# Varying an antibody against a Pasteurellaceae toxin

The target is a toxin from Pasteurellaceae: MYKLSAQALRDQEKLFRYSISQFGVQQTESYFADLKHILNLLADFPTMGTSAEYIRGGLRMHTHQSHTIYYRIKADHIFIVRILHNQMNHKRYI

The starting antibody Fv, numbered sequentially along each chain: VH: QITLKESGPTLVKPTQTLTLTCTFSGFSMSDDAEVVSWIRQPPGKALEWLASIDNDDEKYNNPSLKSRLTVTKDTSKNQVVLTMTNMDPVDTATYYCARVQADFLSPSRFAVWGQGTLVTVSS VL: DIQMTQSPSSLSTSVGDRVTITCRASQGIGSNLAWYQQKPGKAPKLLIYAAFTLQSGVASRFSGSGSGTDFTFTISSLQPEDVATYFCQQVVISPYTFGQGTKLEIK

The two are predicted to dock like this:
């Protein structure tokens, strides 16, 4: 299972708003369904992402299309820390 | 069993600062992904979300009230505190705290609410 | 901000009748909608989230449907204990806004 940080929930909110304005509802919902599928895969296979130790200890990452998911492995879940657009300076926002 | 309860003054005067405390049990703000929110309801009117705070002390406020609201927590006491400055008669409402449950693309939901406390603002 | 508009504002009907309440969002919210029941002097009670998912412990006569901007809440057979005000809420984009409410009464 996965749990979302408050920052990751706000990342989703900003992305949803931006995506609706640029691409419309149908394409936005399709992209978000894909992201949710990836979150479930990461929860089932926590080590499929790669190390992001160069940003912060214990941090892992997985890039899907235009976004990178940052997460930590916990005892009984993964904790989603951020969902950031690939063009952002991730070190500044983590 | 999860419970929340609001406490604080029931009457304040215009321009005063309101401080409300939400005391809860059945969960801890030391746990991942825990969020507590404040919502108010003027008599006979719609509910209005005010502010939220999470387990990592990340805060977010309704933009229309952002300069007036402060939310803080005391994890060891299972308390979240709302402070609202410059109270006005239009701020008369029942104030609730609620535990949020959230997931990606599953809406944040206010699953458990306190009983609410009526705050009247009048001279 | 996303505005949530409910219809009707009030409704009076008989026990056993089917009740339908609608909610419209000013912009697309996917399925990010919740329905609440509120009785006088009480806190709101969550009935439905994600537009159609019944909250645990909620009677099966309550249901929801819709996505995008148009949503429907249904009570399949009205019971006396269902007299209340019902609210929708969008929960995708802060500020998380509520509909103005629908007051349900029994004839």
């Amino acid at each position: 299972m996965y749990k979302l940080s408050a920052q990751a929930l706000r990342d989703q909110e900003k992305l949803f708003r931006y995506s609706i304005s640029q691409f419309g509802v149908q394409q936005t919902e399709s992209y978000f369904a894909d992201l949710k599928h990836i979150l479930n895969l990461l929860a089932d296979f926590p080590t499929m992402g790669t190390s992001a130790e160069y940003i912060r200890g214990g941090l892992r990452m997985h890039t899907h299309q235009s976004h990178t998911i940052y997460y930590r492995i916990k005892a009984d879940h993964i904790f989603i820390v951020r969902i950031l657009h690939n063009q952002m300076n991730h070190k500044r926002y983590i | 069993q999860i419970t929340l309860k609001e406490s604080g003054p029931t009457l304040v005067k215009p321009t005063q600062t309101l401080t409300l405390t939400c005391t809860f049990s059945g969960f801890s703000m030391s746990d991942d992904a825990e969020v507590v929110s404040w919502i108010r309801q003027p008599p006979g009117k719609a509910l209005e979300w005010l502010a939220s705070i999470d387990n990592d002390d990340e805060k977010y406020n309704n933009p229309s009230l952002k300069s007036r609201l402060t939310v803080t927590k005391d994890t060891s006491k299972n308390q979240v505190v709302l402070t609202m400055t410059n109270m006005d008669p239009v701020d008369t409402a029942t104030y609730y705290c609620a535990r949020v449950q959230a997931d990606f693309l599953s809406p944040s939901r206010f699953a458990v609410w306190g009983q609410g406390t009526l705050v009247t603002v009048s001279s | 901000d996303i505005q949530m508009t409910q219809s009707p504002s009030s409704l009076s009907t008989s026990v056993g009748d089917r009740v339908t309440i609608t909610c419209r969002a000013s912009q697309g919210i996917g399925s990010n909608l919740a329905w609440y029941q509120q009785k006088p002097g009480k806190a709101p009670k969550l009935l439905i989230y994600a537009a159609f998912t019944l909250q645990s412990g909620v009677a099966s006569r309550f249901s929801g449907s819709g996505s995008g901007t148009d949503f429907t809440f249904t009570i399949s057979s009205l019971q006396p204990e269902d007299v209340a005000t019902y609210f929708c809420q969008q929960v995708v984009i802060s500020p998380y806004t509520f509909g103005q409410g629908t007051k349900l009464e029994i004839k």

Every structure and outcome here is a prediction, and none rests on a binding measurement.

## Heavy A102V, D103L and F104L

The first candidate carries heavy A102V, D103L and F104L, all in CDR-H3, and ranks worse than the start. It has no reliable pose, so only the original contacts offer clues. Heavy A102 rests on target L9, heavy D103 forms a salt bridge with target K36, and heavy F104 fills a largely hydrophobic pocket. Leucine may fill that pocket less well, but the mutations cannot be judged separately.

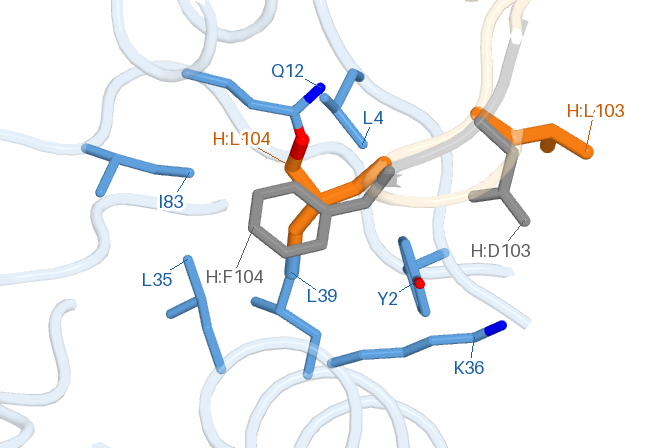
Heavy F104L and D103L, with old side chains in gray, new ones in orange, and target Y2, L4, L35 and K36 in blue. Here and below, any dashes link polar atoms that lie close in one sampled model; the description keeps to bonds found in a majority of the models.

## Heavy D32T and light S94Y

Pairing heavy D32T with light S94Y is predicted to diminish binding sharply, and the complex cannot be modelled with confidence. Threonine lacks the charge that lets heavy D32, in CDR-H1, pair with target K74. In CDR-L3, tyrosine may be too bulky to preserve the hydrogen bonds from light S94 to target E13.

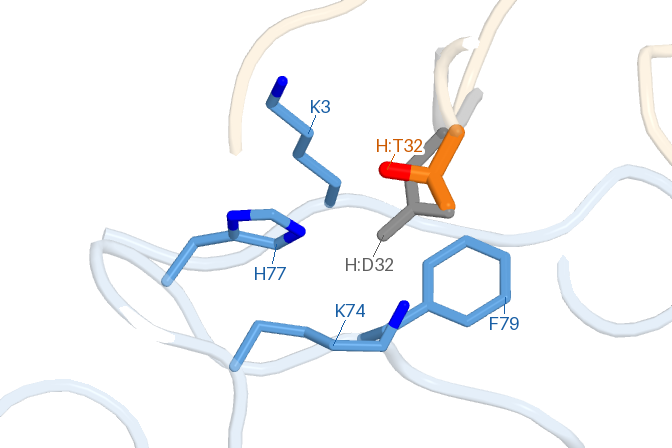
Heavy D32T laid onto the earlier pose, near target K3, K74, H77 and F79.

## Heavy F104V and light S94K

Heavy F104V with light S94K ranks far worse, again without a trustworthy pose. Valine is much smaller than the ring it replaces and probably leaves the pocket underfilled. Lysine could in principle pair with target E13, but it may not reproduce serine's close hydrogen bonding.

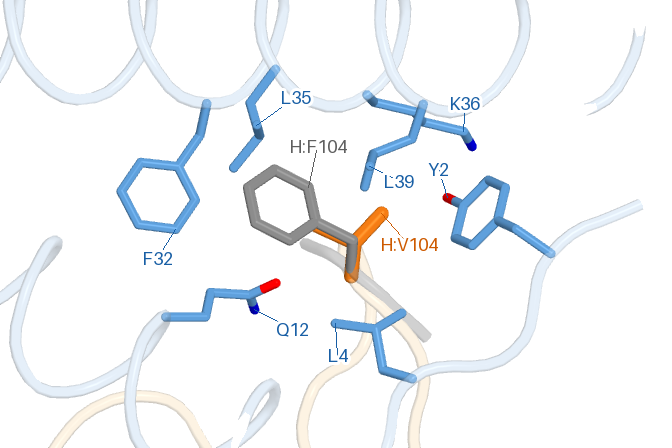
Heavy F104V among target Y2, L4, F32, L35 and L39.

## Heavy D103Y and light G30I

The candidate with heavy D103Y and light G30I outperforms the start in silico and becomes the parent sequence for further mutations. In CDR-L1, light G30 only grazes the target, whereas isoleucine lies against target F16, T28 and E29.

Heavy Y103 gives up aspartate's salt bridge to target K36 and hydrogen bond to target Y2, while heavy Y60 loosens from target R10. The added nonpolar contact on the light chain looks the likelier source of the gain, though it is not tested alone.

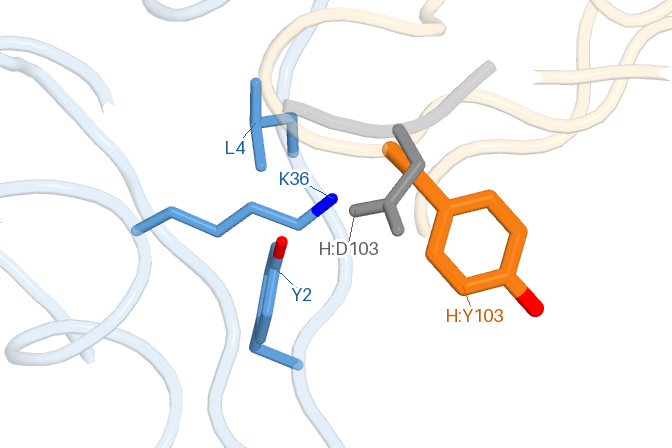
Heavy D103Y beside target Y2, L4 and K36.

## Heavy Y103L and light I29Y

Together, heavy Y103L and light I29Y are strongly disfavored by the calculation. Both original residues make only faint contact, and the candidate's pose is uncertain, so the contacts leave the drop unexplained. A large ring at light 29 might distort CDR-L1.

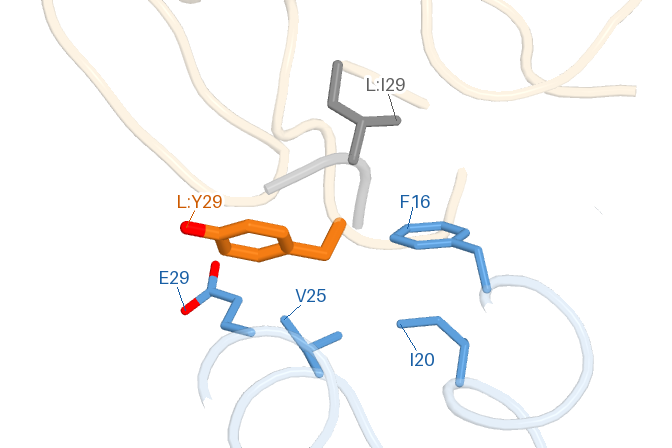
Light I29Y laid onto the earlier pose, near target F16, I20, V25 and E29.

## Heavy D32Q and Y60W

Combining heavy D32Q and Y60W is predicted to be very harmful. Glutamine cannot keep the salt bridge to target K74, and tryptophan adds bulk in CDR-H2 where tyrosine just brushes target L9 and R10. With no dependable pose, either could be responsible.

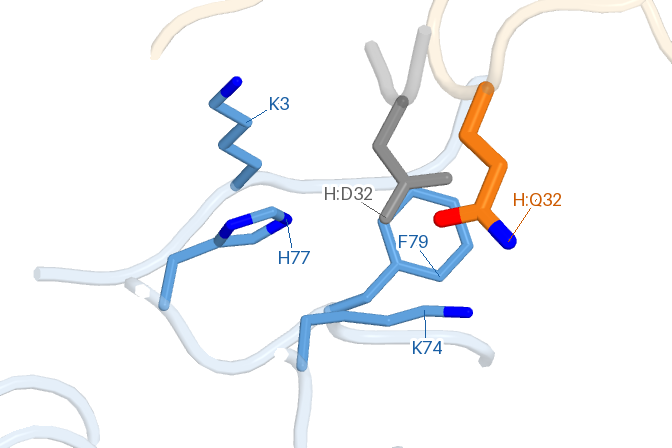
Heavy D32Q with target K3, K74, H77 and F79.

## Heavy A33G and D54Y

Heavy A33G plus D54Y is predicted to boost binding, and both enter the parent sequence. In CDR-H2, aspartate's hydrogen bond to the backbone of target A6 gives way to a ring lying across target A6, L9 and R10, a broad contact that suits this helix surface. Heavy G33 loses alanine's contact with target K3.

Their neighbors also shift. Heavy D56 gains a salt bridge to target R10, and heavy D32 leaves target K74 and H77 to touch S5 and hydrogen-bond to the A6 backbone. The benefit may come from this whole rearrangement.

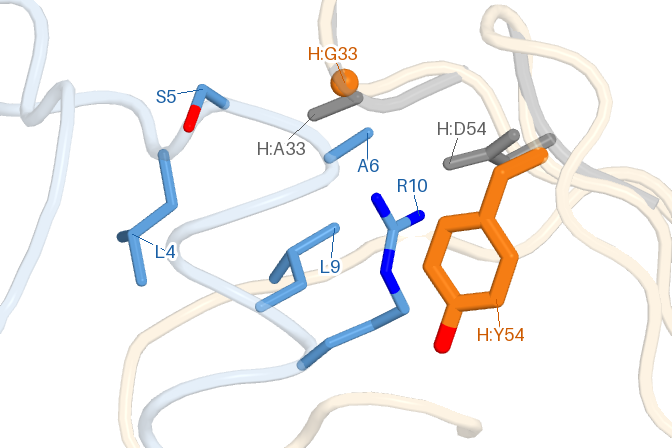
Heavy D54Y and A33G near target L4, S5, A6, L9 and R10, with the old binder laid onto the new pose.

## Heavy Y103G

On its own, heavy Y103G ranks better and is kept. Before and after, this position hydrogen-bonds to target Q12 through its backbone, which needs no side chain. The unchanged contact does not explain the gain, but glycine may let CDR-H3 settle with less strain.

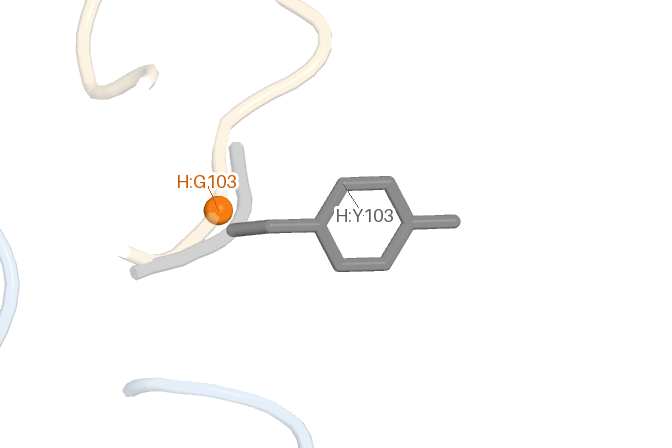
Heavy Y103G, with no target residue close enough to be drawn.

## Heavy G33A, heavy P107G and light V91A

The calculation favors heavy G33A, heavy P107G and light V91A together, making this the new parent sequence. None of the new residues engages the target firmly: heavy A33 skims it as glycine does, while heavy G107 and light A91 make no lasting contact.

Elsewhere, heavy L105 settles against target K36 and light I93 against target E13. Heavy Y54 slips from target L9, and light S94 loses some hydrogen bonding to target E13 and R17. The gain is probably indirect, perhaps through loop shape, and cannot be assigned to one mutation.

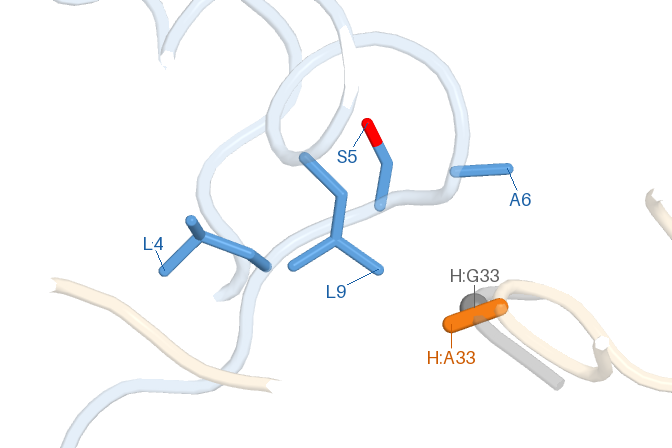
Heavy G33A beside target L4, S5, A6 and L9.

## Heavy M29L, heavy A33G and light V92I

With heavy M29L, heavy A33G and light V92I, the antibody underperforms the parent sequence in silico. Heavy 29 stays off the interface, and light 92 meets target F16 with either side chain. However, heavy D32 swings from target S5 and A6 back to K74 and H77, and heavy Y54 loses contact with target R10. This partial reversal of the earlier rearrangement may account for the decline.

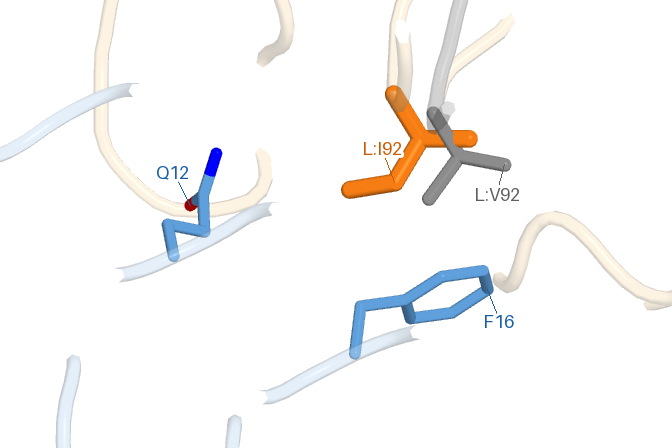
Light V92I next to target Q12 and F16.

## Light I93L

Light I93L is predicted to be harmless but no help, so the parent sequence keeps isoleucine. Both isomers lie against target E13, F16 and R17, suggesting that this surface accepts either branching pattern.

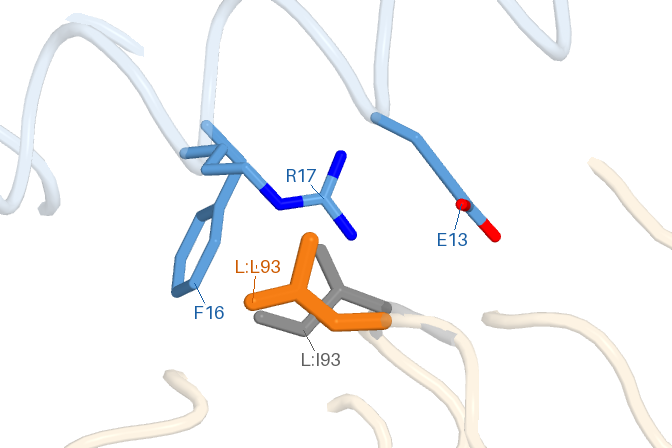
Light I93L with target E13, F16 and R17.

## Heavy G103E and L105I

Introducing heavy G103E and L105I is predicted to diminish binding. Heavy I105 retains leucine's backbone hydrogen bond to target Q12 and its contacts with target F32 and K36. Heavy E103, however, loses glycine's backbone bond to target Q12. That makes glutamate the likelier cause, although beta-branched isoleucine could also constrain the loop.

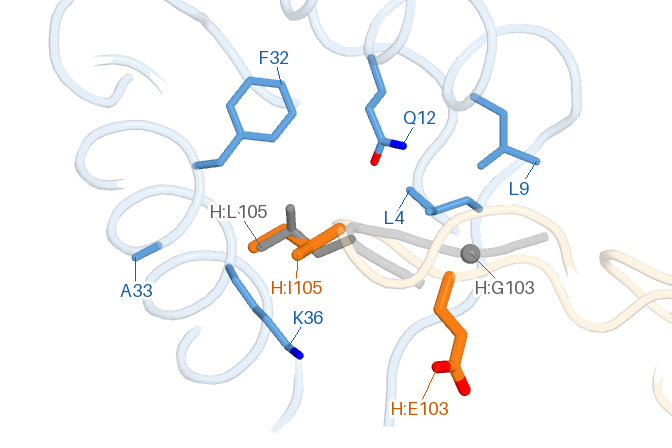
Heavy L105I and G103E near target L9, Q12, F32 and K36.

## Heavy A33D and Q101E

The pair heavy A33D and Q101E ranks worse than the parent sequence. Neither new acid finds a salt bridge on the target: heavy D33 only brushes target K3 and L4, and heavy 101 remains without steady contact. Heavy D32 loses its hold on target S5 and A6, possibly repelled by the added negative charge.

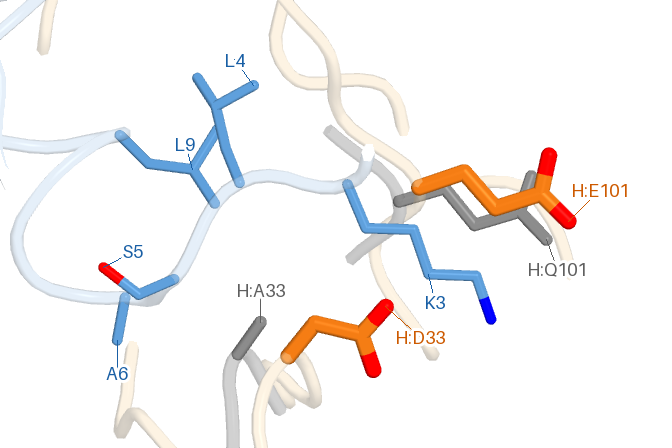
Heavy A33D and Q101E with target K3, L4, S5, A6 and L9.

## Light I30L

Light I30L ranks about level with the parent sequence and is not carried forward. Leucine covers target F16, E29 and F32 just as isoleucine does, so nonpolar bulk seems to matter more here than exact shape.

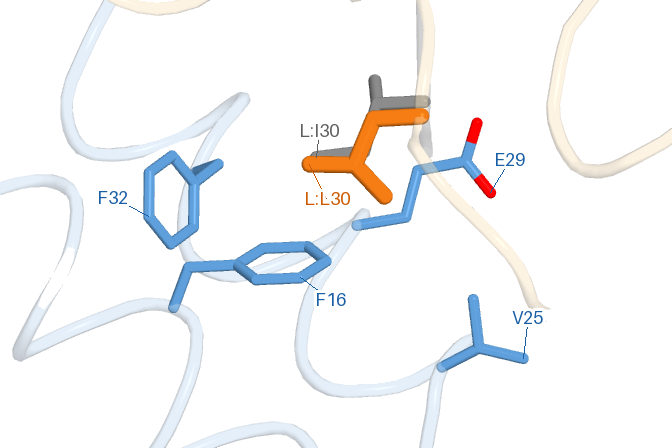
Light I30L among target F16, V25, E29 and F32.

## Heavy A33Y

The single mutation heavy A33Y underperforms by a wide margin in silico. Despite its size, tyrosine makes only glancing contact with target L4, A6 and F79, and heavy D32 again lets go of target S5 and A6. The ring probably crowds a spot where alanine lets CDR-H1 approach closely.

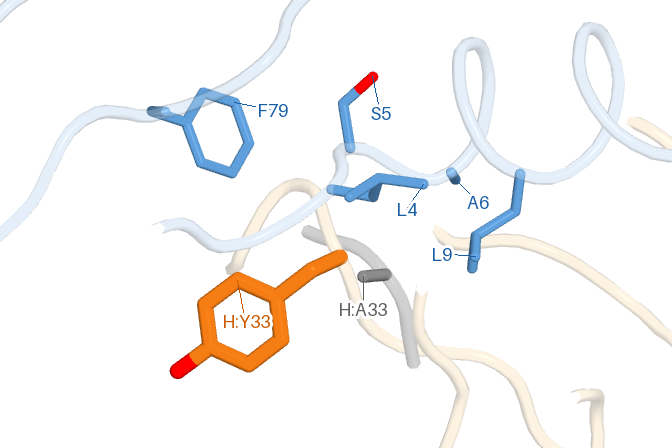
Heavy A33Y beside target L4, S5, A6, L9 and F79.

## The resulting design and what the target wants

The best design overall is the parent sequence carrying heavy D54Y, D103G and P107G with light G30I and V91A. It ranks far better than the start, and its interface is predicted with confidence.

Its sequence: VH: QITLKESGPTLVKPTQTLTLTCTFSGFSMSDDAEVVSWIRQPPGKALEWLASIYNDDEKYNNPSLKSRLTVTKDTSKNQVVLTMTNMDPVDTATYYCARVQAGFLSGSRFAVWGQGTLVTVSS VL: DIQMTQSPSSLSTSVGDRVTITCRASQGIISNLAWYQQKPGKAPKLLIYAAFTLQSGVASRFSGSGSGTDFTFTISSLQPEDVATYFCQQAVISPYTFGQGTKLEIK

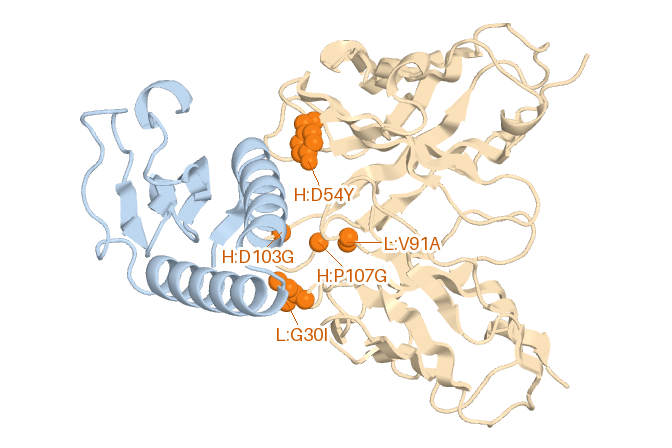
The final complex, with the target pale blue, the binder pale orange and side chains that differ from the start as orange spheres.

The predictions favor an aromatic anchor at heavy F104, in the pocket formed by target Y2, L4, Q12, F32, L35, K36, L39 and I83. Smaller replacements fare poorly, though always alongside other mutations. On either side, heavy G103 and L105 hold target Q12 through backbone hydrogen bonds, with glycine preferred over tyrosine at heavy 103.

Around target F16, the favored side chains are aliphatic: valine at light 92, and isoleucine or leucine at light 30 and 93. Nearby, light S94 and Y96 supply hydrogen bonds to target E13. From target S5 to R10, the calculation favors an aromatic residue at heavy 54, supported by heavy D32 at the target A6 backbone and heavy D56 opposite target R10.

The clearest thing to avoid is bulk at heavy 33. Combined mutations also argue, less directly, against replacing heavy D32, enlarging light S94, or adding acids at heavy 33, 101 and 103.